Student: How does a binder grip a surface where an exposed phenylalanine and other greasy side chains sit among acidic ones? That is the problem this site on a bacterial carrier domain-containing protein poses for a nanobody.

The target is: MKDKVIEILKDNRPDIDDVENAELVEDGLLDSFDIVTLVSEFDKAFGISIDGADITPDNFNTVEAIVEMLKKNGAK

The starting nanobody is: QLQLVESGGGLVQAGGSLRLSCTASGSTSVMGWFRQGPGKEREFVAVIYLDNGRLYYVDSVKGRFTISRDNAKNTLYLQMNSLKSEDTAVYYCAANEKDDPGSKYWGKGTRVTVSS

Computed backbone of the complex, before any changes:
């Protein structure tokens, strides 16, 4: 799961260096539009429907936070 | 280059309604409304995913705002009902190009002021 999340982040934002060690939201690397775009990519990649209440800056701030949010929403 | 033109902002009393429009110059796959209130970060308000028709709303606007789209005109709408003073913000339209999901374009914004 983690490797797939990293792949999707790199595909959508190839300009972000070292995505797996970044604070994506706190360092301004992802904005609110990036987050909603990533929701669409994750829904498709994992066959899920992310709950709108989970679409928050905190849940997208790190790869680890994204992974935990995806598990909460049924990703395997 | 995708261009986005918003309209429909203005001054309205609390409890009132406004309808925002955003016209895109080309095909999109993700379109949405975002807002930035005084002293706040820009936040998502409502988004539509055009490939599957899925909609998301921020919790604070559920039941009051409705996002919709006229595909023939490439125009996105936000119907805002039961407006509250905390809805005061500059509202931005944003979209990607359909064939470039990493692309991102913002409109200039339209101001909405809700008075009590």
């Amino acid at each position: 799961m983690k490797d797939k999340v990293i792949e999707i982040l790199k595909d959508n934002r190839p300009d972000i260096d070292d995505v797996e060690n970044a604070e994506l939201v706190e360092d301004g690397l992802l904005d609110s539009f990036d987050i909603v775009t990533l929701v669409s990519e994750f829904d498709k990649a994992f066959g899920i429907s992310i709950d709108g209440a989970d679409i928050t800056p905190d849940n997208f701030n790190t790869v680890e936070a994204i992974v935990e949010m995806l598990k909460k929403n049924g990703a395997k | 280059q995708l261009q986005l033109v918003e309209s429909g902002g203005g001054l309205v009393q609390a409890g009132g309604s406004l309808r925002l429009s955003c016209t895109a110059s080309g095909s999109t796959s993700v379109m949405g409304w975002f807002r930035q209130g005084p002293g706040k970060e820009r936040e998502f308000v409502a988004v539509i995913y055009l490939d599957n028709g899925r909609l998301y709303y921020v919790d604070s606007v559920k039941g009051r705002f409705t996002i919709s789209r006229d595909n023939a005109k490439n125009t996105l709408y936000l119907q805002m009902n039961s407006l509250k003073s905390e809805d005061t913000a500059v509202y931005y339209c944003a979209a990607n190009e359909k064939d470039d999901p990493g692309s991102k374009y913002w409109g200039k914004g339209t101001r909405v002021t809700v008075s009590s």

Tutor: All structures and binding effects here are computed from models of the complex, not measured. Numbering is sequential along each chain, without an antibody scheme. Each variant is compared with the parent sequence, the best design so far.

Student: Binder Tyr49 lies against target Val36 and Ser40, hydrogen-bonding to the former's backbone. Binder Pro101 and Gly102, in CDR3, graze target Thr37 and Asn12. Do Y49W, P101G and G102H improve affinity?

Tutor: No, predicted affinity is poorer, and no reliable pose emerges. Tryptophan may be too bulky, but the three effects cannot be separated.

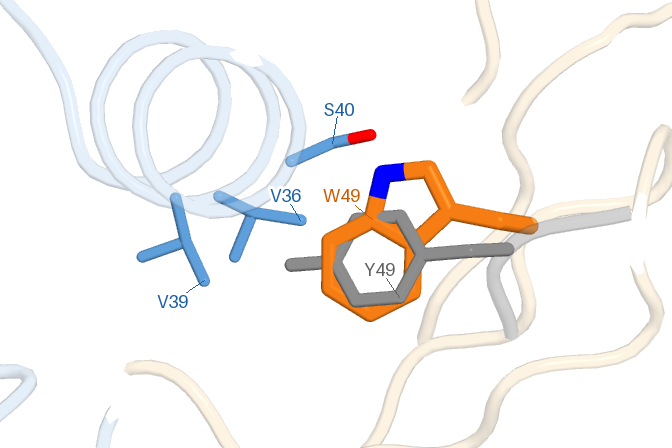
Y49W near target Val36, Val39 and Ser40, with the old side chain gray, the new one orange and target residues blue. Only one of the repeated predictions is pictured each time, with dashes for its possible hydrogen bonds; the text goes by what most predictions agree on, which may be fewer bonds.

Student: Binder Asn96 rests on target Phe33. Can N96Y out-bind the parent sequence?

Tutor: No, it is predicted to fall short. Its placement is uncertain; perhaps a large ring cannot fit beside that phenylalanine.

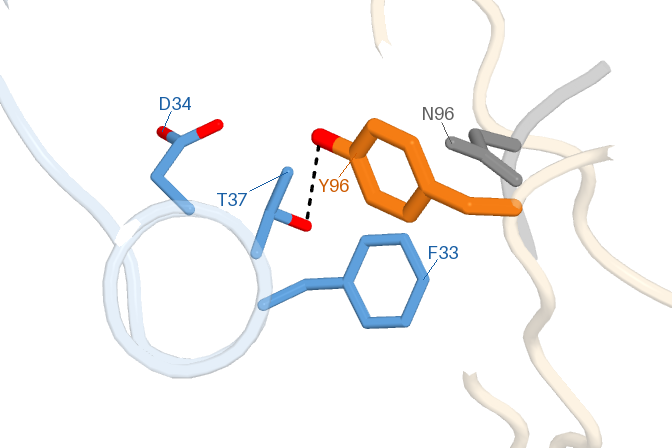
N96Y near target Phe33, Asp34 and Thr37.

Student: Binder Lys104 salt-bridges target Asp31 and Asp34 and touches Phe33, near the target's positive Arg13. What happens with K104A?

Tutor: Modelled binding goes down, with no dependable pose. Alanine cannot form those bridges, which probably outweighs any relief from repulsion.

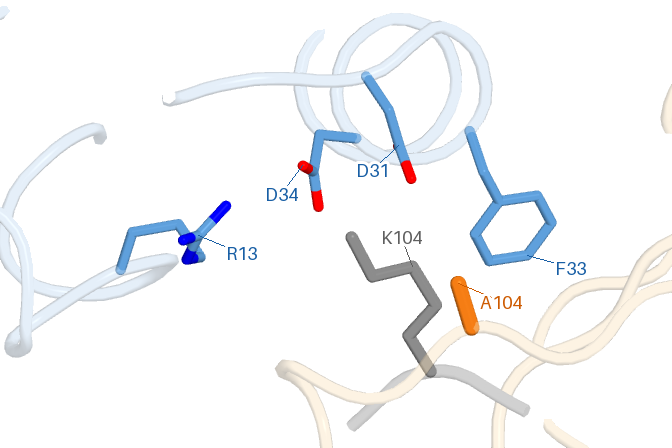
K104A near target Arg13, Asp31, Phe33 and Asp34.

Student: Binder Lys98 has no lasting target contact. Does K98P hurt or help?

Tutor: Neither, in the prediction. Proline makes no lasting contact either, and the loop apparently tolerates its rigidity.

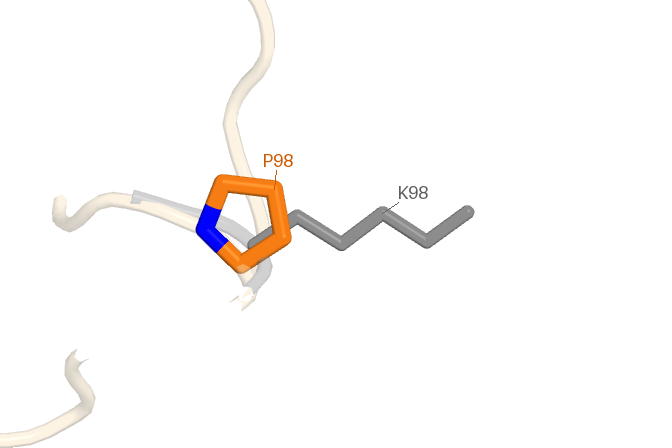
K98P, with no target residue close enough to draw.

Student: Binder Arg54 salt-bridges target Asp43 and touches Ser49, while binder Pro101 and Ser103 skim target Thr37 and Phe33. True or false: R54G with P101N and S103A binds about like the parent sequence?

Tutor: False; it is expected to bind worse, and it lacks a clear pose. Losing the bridge could contribute, though no substitution is isolated.

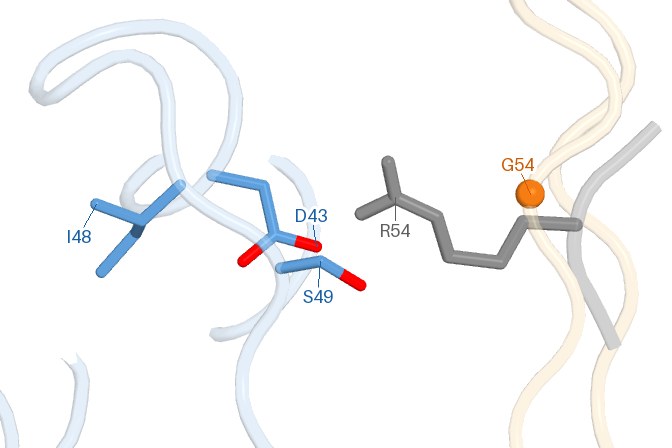
R54G near target Asp43, Ile48 and Ser49.

Student: Y49E and N96F replace the binder's tyrosine on target Val36 and its asparagine on target Phe33. Is affinity better?

Tutor: No, predicted affinity is far poorer, without a convincing pose. A charge beside valine and crowding around phenylalanine are both plausible costs.

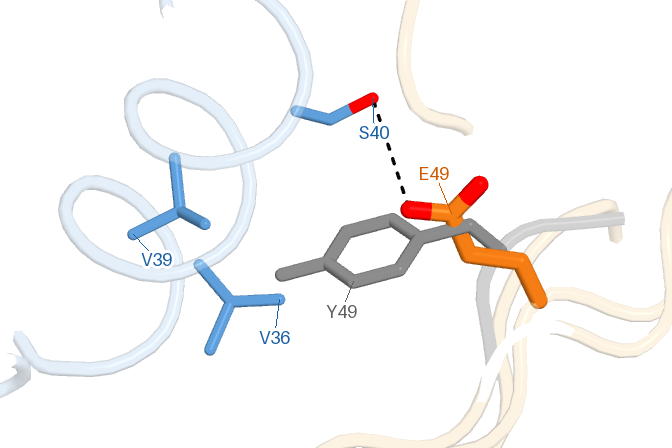
Y49E near target Val36, Val39 and Ser40.

Student: N96I and K104V change two neighbors of target Phe33, including the salt-bridging lysine. Can this variant beat the parent sequence?

Tutor: No, it falls far short in the model and finds no settled position. Valine cannot pair with the aspartates, which may explain part of that.

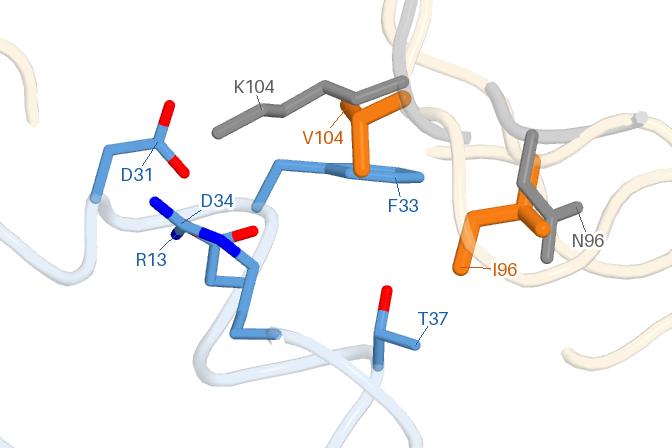
K104V and N96I laid onto the earlier design's pose, near target Arg13, Asp31, Phe33, Asp34 and Thr37.

Student: Binder Val30 touches target Phe33, and binder Arg54 bridges to target Asp43. Binder Tyr56 contacts target Val39 and Ile55, hydrogen-bonding to Asp43 and the Ile50 backbone. What happens with V30T, R54K and Y56F?

Tutor: Predicted binding stays put, so none is kept. Threonine loses its contact, and phenylalanine sits on target Gly52 and Ile55 without hydrogen bonds. Lysine keeps the bridge and bonds to the target's Ile50 backbone, possibly compensating.

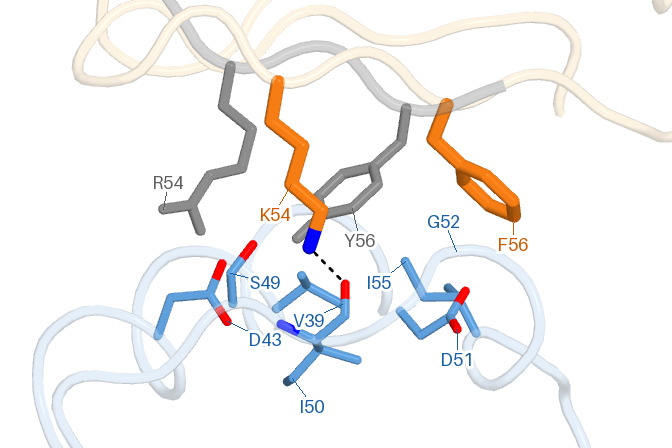
Y56F and R54K near target Asp43, Ile50, Gly52 and Ile55.

Student: Y49P removes the ring on target Val36, and S103G the serine skimming target Phe33. Does the pair hurt or help?

Tutor: It hurts predicted binding, leaving the pose unresolved. Proline may distort the binder's strand, though glycine could contribute.

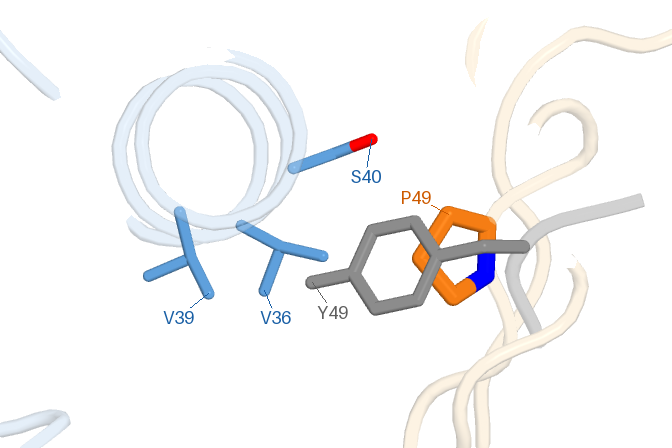
Y49P near target Val36, Val39 and Ser40.

Student: Binder Gly102 only brushes target Asn12. G102Q and the parent sequence bind about equally: true or false?

Tutor: False; the variant is predicted to bind better and becomes the parent sequence. Glutamine hydrogen-bonds to the backbone of target Asp11, probably anchoring the loop where glycine has no side chain to offer. Elsewhere, binder Lys62 gains a salt bridge with target Asp51.

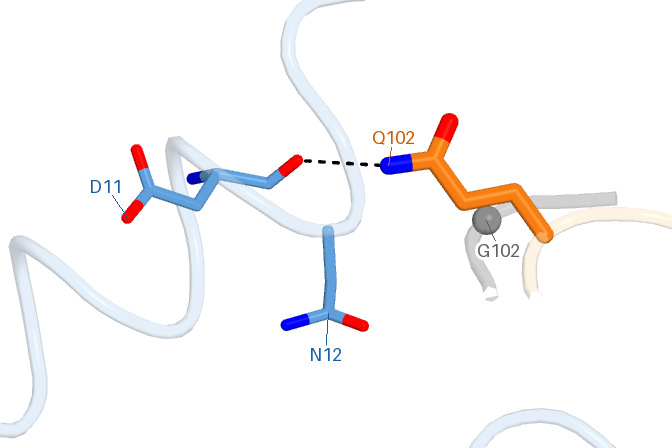
G102Q near target Asp11 and Asn12.

Student: Binder Pro101 hardly reaches target Thr37. Does P101L give better affinity?

Tutor: No, computed affinity is about equal, so proline stays. Leucine lies against target Thr37 and Glu41, but such polar partners may reward a greasy side chain little.

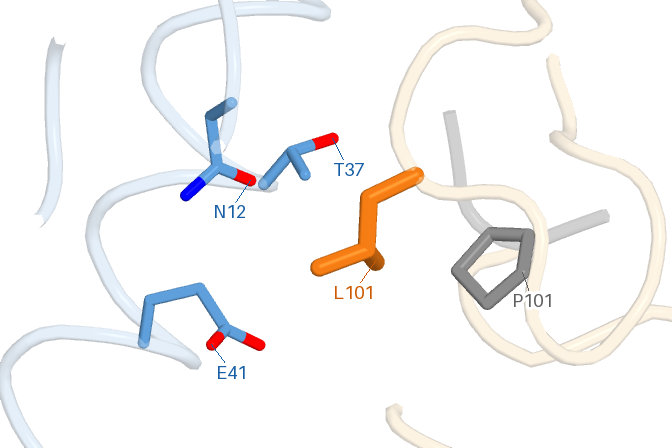
P101L near target Asn12, Thr37 and Glu41.

Student: Binder Lys104 still pairs with target Asp31 and Asp34. Can K104V alone out-bind the parent sequence?

Tutor: No, it is predicted to fall far short, with no trustworthy pose. A short hydrocarbon apparently cannot replace lysine's reach and charge.

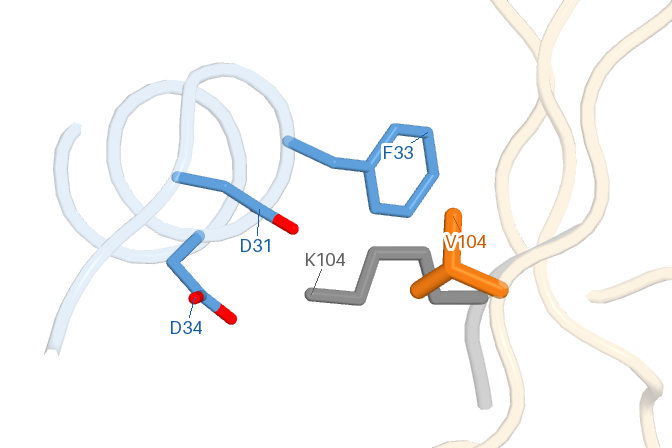
K104V near target Asp31, Phe33 and Asp34.

Student: Binder Tyr49 covers target Val36, while binder Ala94 and Asn96 meet target Phe33. What happens with Y49H, A94L and N96L?

Tutor: Expected binding drops sharply, and the pose is undetermined. Two leucines might overfill the space around the phenylalanine, but histidine may also cost something.

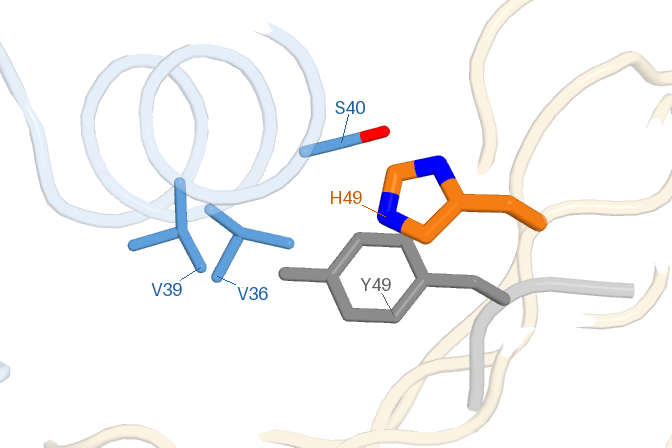
Y49H near target Val36, Val39 and Ser40.

Student: Binder Tyr49, Arg54 and Gln102 bond to target Val36, Asp43 and Asp11, respectively. Do Y49V, R54H and Q102L together hurt or help?

Tutor: Neither, by prediction, and the parent sequence stands. Valine just grazes target Ser40, histidine grazes target Asp43, and leucine rests on target Asn12. The contacts don't explain why losing those bonds costs so little.

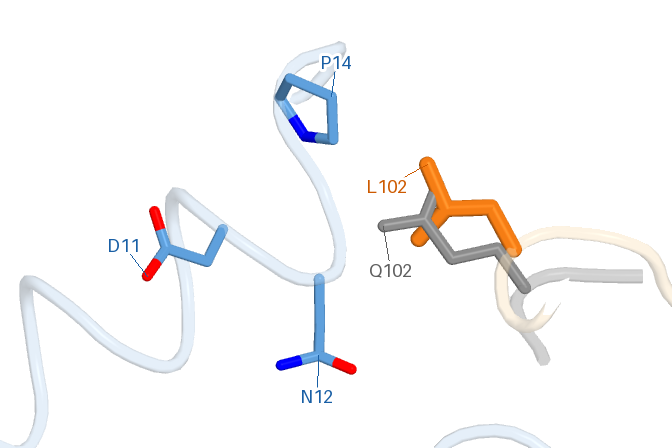
Q102L near target Asp11, Asn12 and Pro14.

Student: K104R replaces the lysine bridging target Asp31 and Asp34. True or false: binding is about equal?

Tutor: False; modelled binding is worse. Arginine keeps both bridges but sits near target Arg13, and binder Val30 loses touch with target Phe33. Its broader charged group may fit less well, suggesting that charge alone is insufficient.

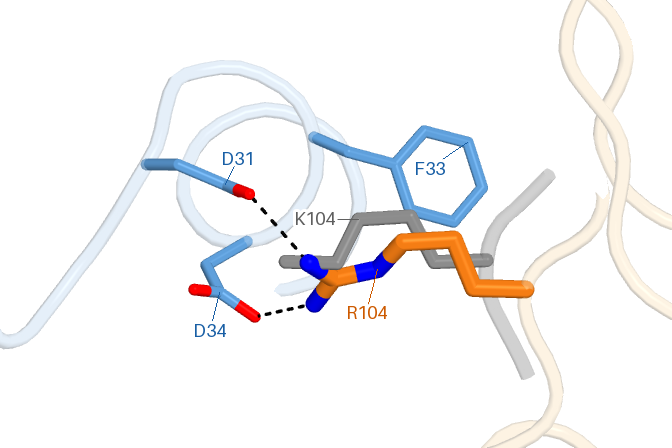
K104R near target Asp31, Phe33 and Asp34.

Student: Binder Val30 and Val47 touch target Phe33 and Val36. Binder Tyr56 contacts target Val39, Ile50 and Ile55, hydrogen-bonding to Asp43, Ser49 and the Ile50 backbone. Do V30I, V47A and Y56N improve affinity?

Tutor: Yes, predicted affinity is better, and all three enter the parent sequence. Isoleucine reaches target Thr37 as well as Phe33, alanine scarcely meets target Val36, and asparagine touches target Ile55. Isoleucine's reach may help, but with so much contact lost, the cause is unclear.

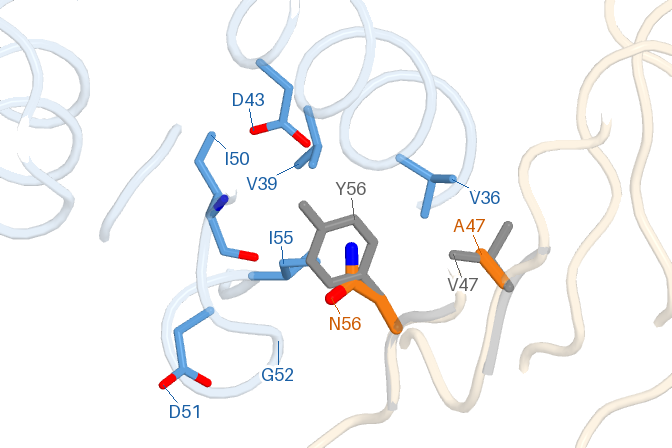
Y56N and V47A near target Val36, Val39, Asp43, Ile50 and Ile55.

Student: The binder's Asp51 salt-bridges target Lys44, its Pro101 skims target Thr37, and its Lys104 holds target Asp31 and Asp34. Can D51F with P101E and K104I out-bind the parent sequence?

Tutor: No, it falls far short in the prediction, with no credible pose. Removing salt bridges in two places is a likely reason.

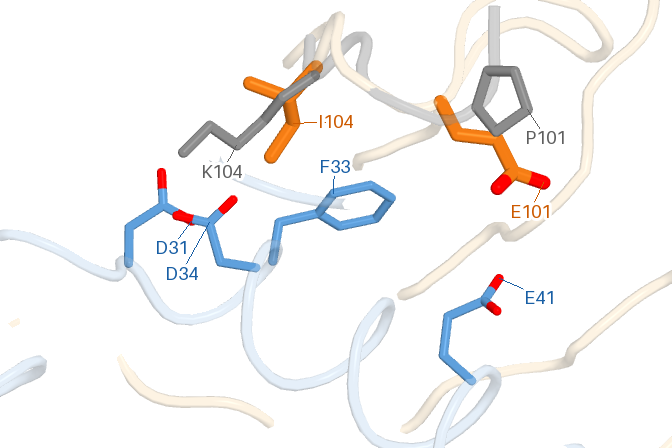
K104I and P101E near target Asp31, Phe33, Asp34 and Glu41.

Student: Binder Ala47 and Pro101 lightly touch target Val36 and Thr37. What happens with A47V and P101K?

Tutor: Predicted binding goes up, and both carry forward. The restored valine presses against target Val36 again, while lysine lies near target Lys44, a like charge. Recovered hydrophobic contact is the easier explanation, but neither substitution is tested alone.

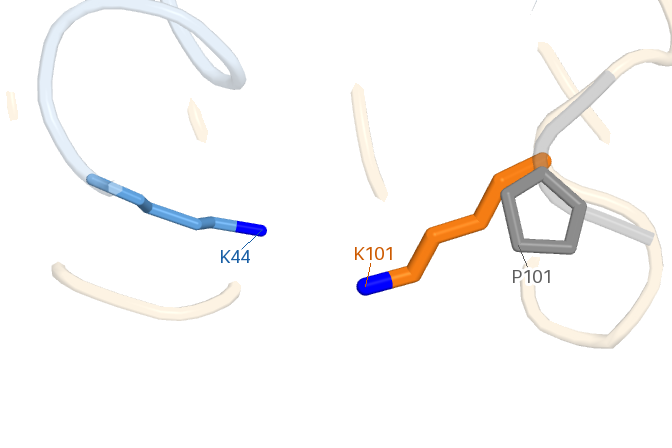
P101K near target Lys44.

Student: Binder Thr28 makes no consistent target contact. Does T28V hurt or help?

Tutor: Neither, in the model, so it is not kept. Valine also stays off the interface, which probably explains the tie, although binder Asn56 loses its packing against target Gly52.

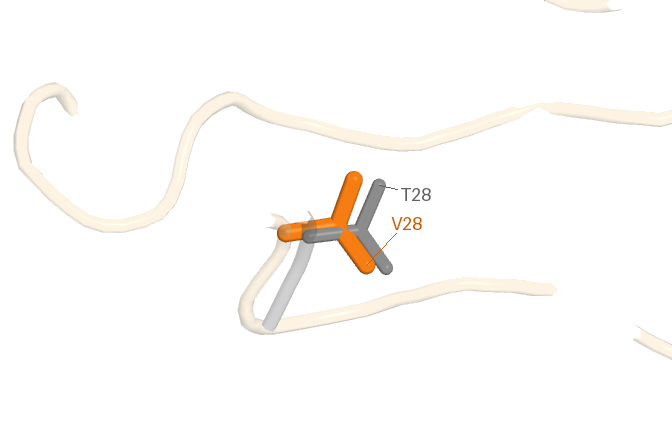
T28V, with no target residue close enough to draw.

Student: Which design is best overall?

Tutor: The one carrying V30I, Y56N, P101K and G102Q. It is predicted to bind far better than the start, with moderate confidence in its interface.

Its sequence is: QLQLVESGGGLVQAGGSLRLSCTASGSTSIMGWFRQGPGKEREFVAVIYLDNGRLNYVDSVKGRFTISRDNAKNTLYLQMNSLKSEDTAVYYCAANEKDDKQSKYWGKGTRVTVSS

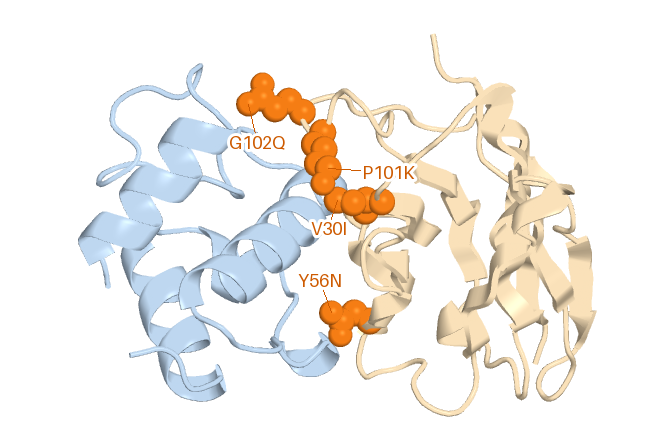
The final complex, with the target pale blue, the binder pale orange and side chains that differ from the start as orange spheres.

Student: So what does this target want from a binder?

Tutor: The predictions favor enclosing target Phe33 with binder Ile30, Phe34, Ala94, Asn96 and Trp106, and covering target Val36 with binder Phe34, Phe44, Val47 and Tyr49. The clearest preference is lysine at binder position 104, pairing with target Asp31 and Asp34; even arginine does worse. Glutamine at 102, reaching the target's backbone, is the only gain traced to one substitution.

Binder Arg54 pairs with target Asp43, though positions 49 and 54 tolerate some combined changes, and asparagine can serve at 56. The predictions argue against uncharged residues at 104 and an aromatic ring at 96. Less certainly, since these come only in combinations, they disfavor extra bulk at 94, glycine at 54, and tryptophan, histidine, glutamate or proline at 49.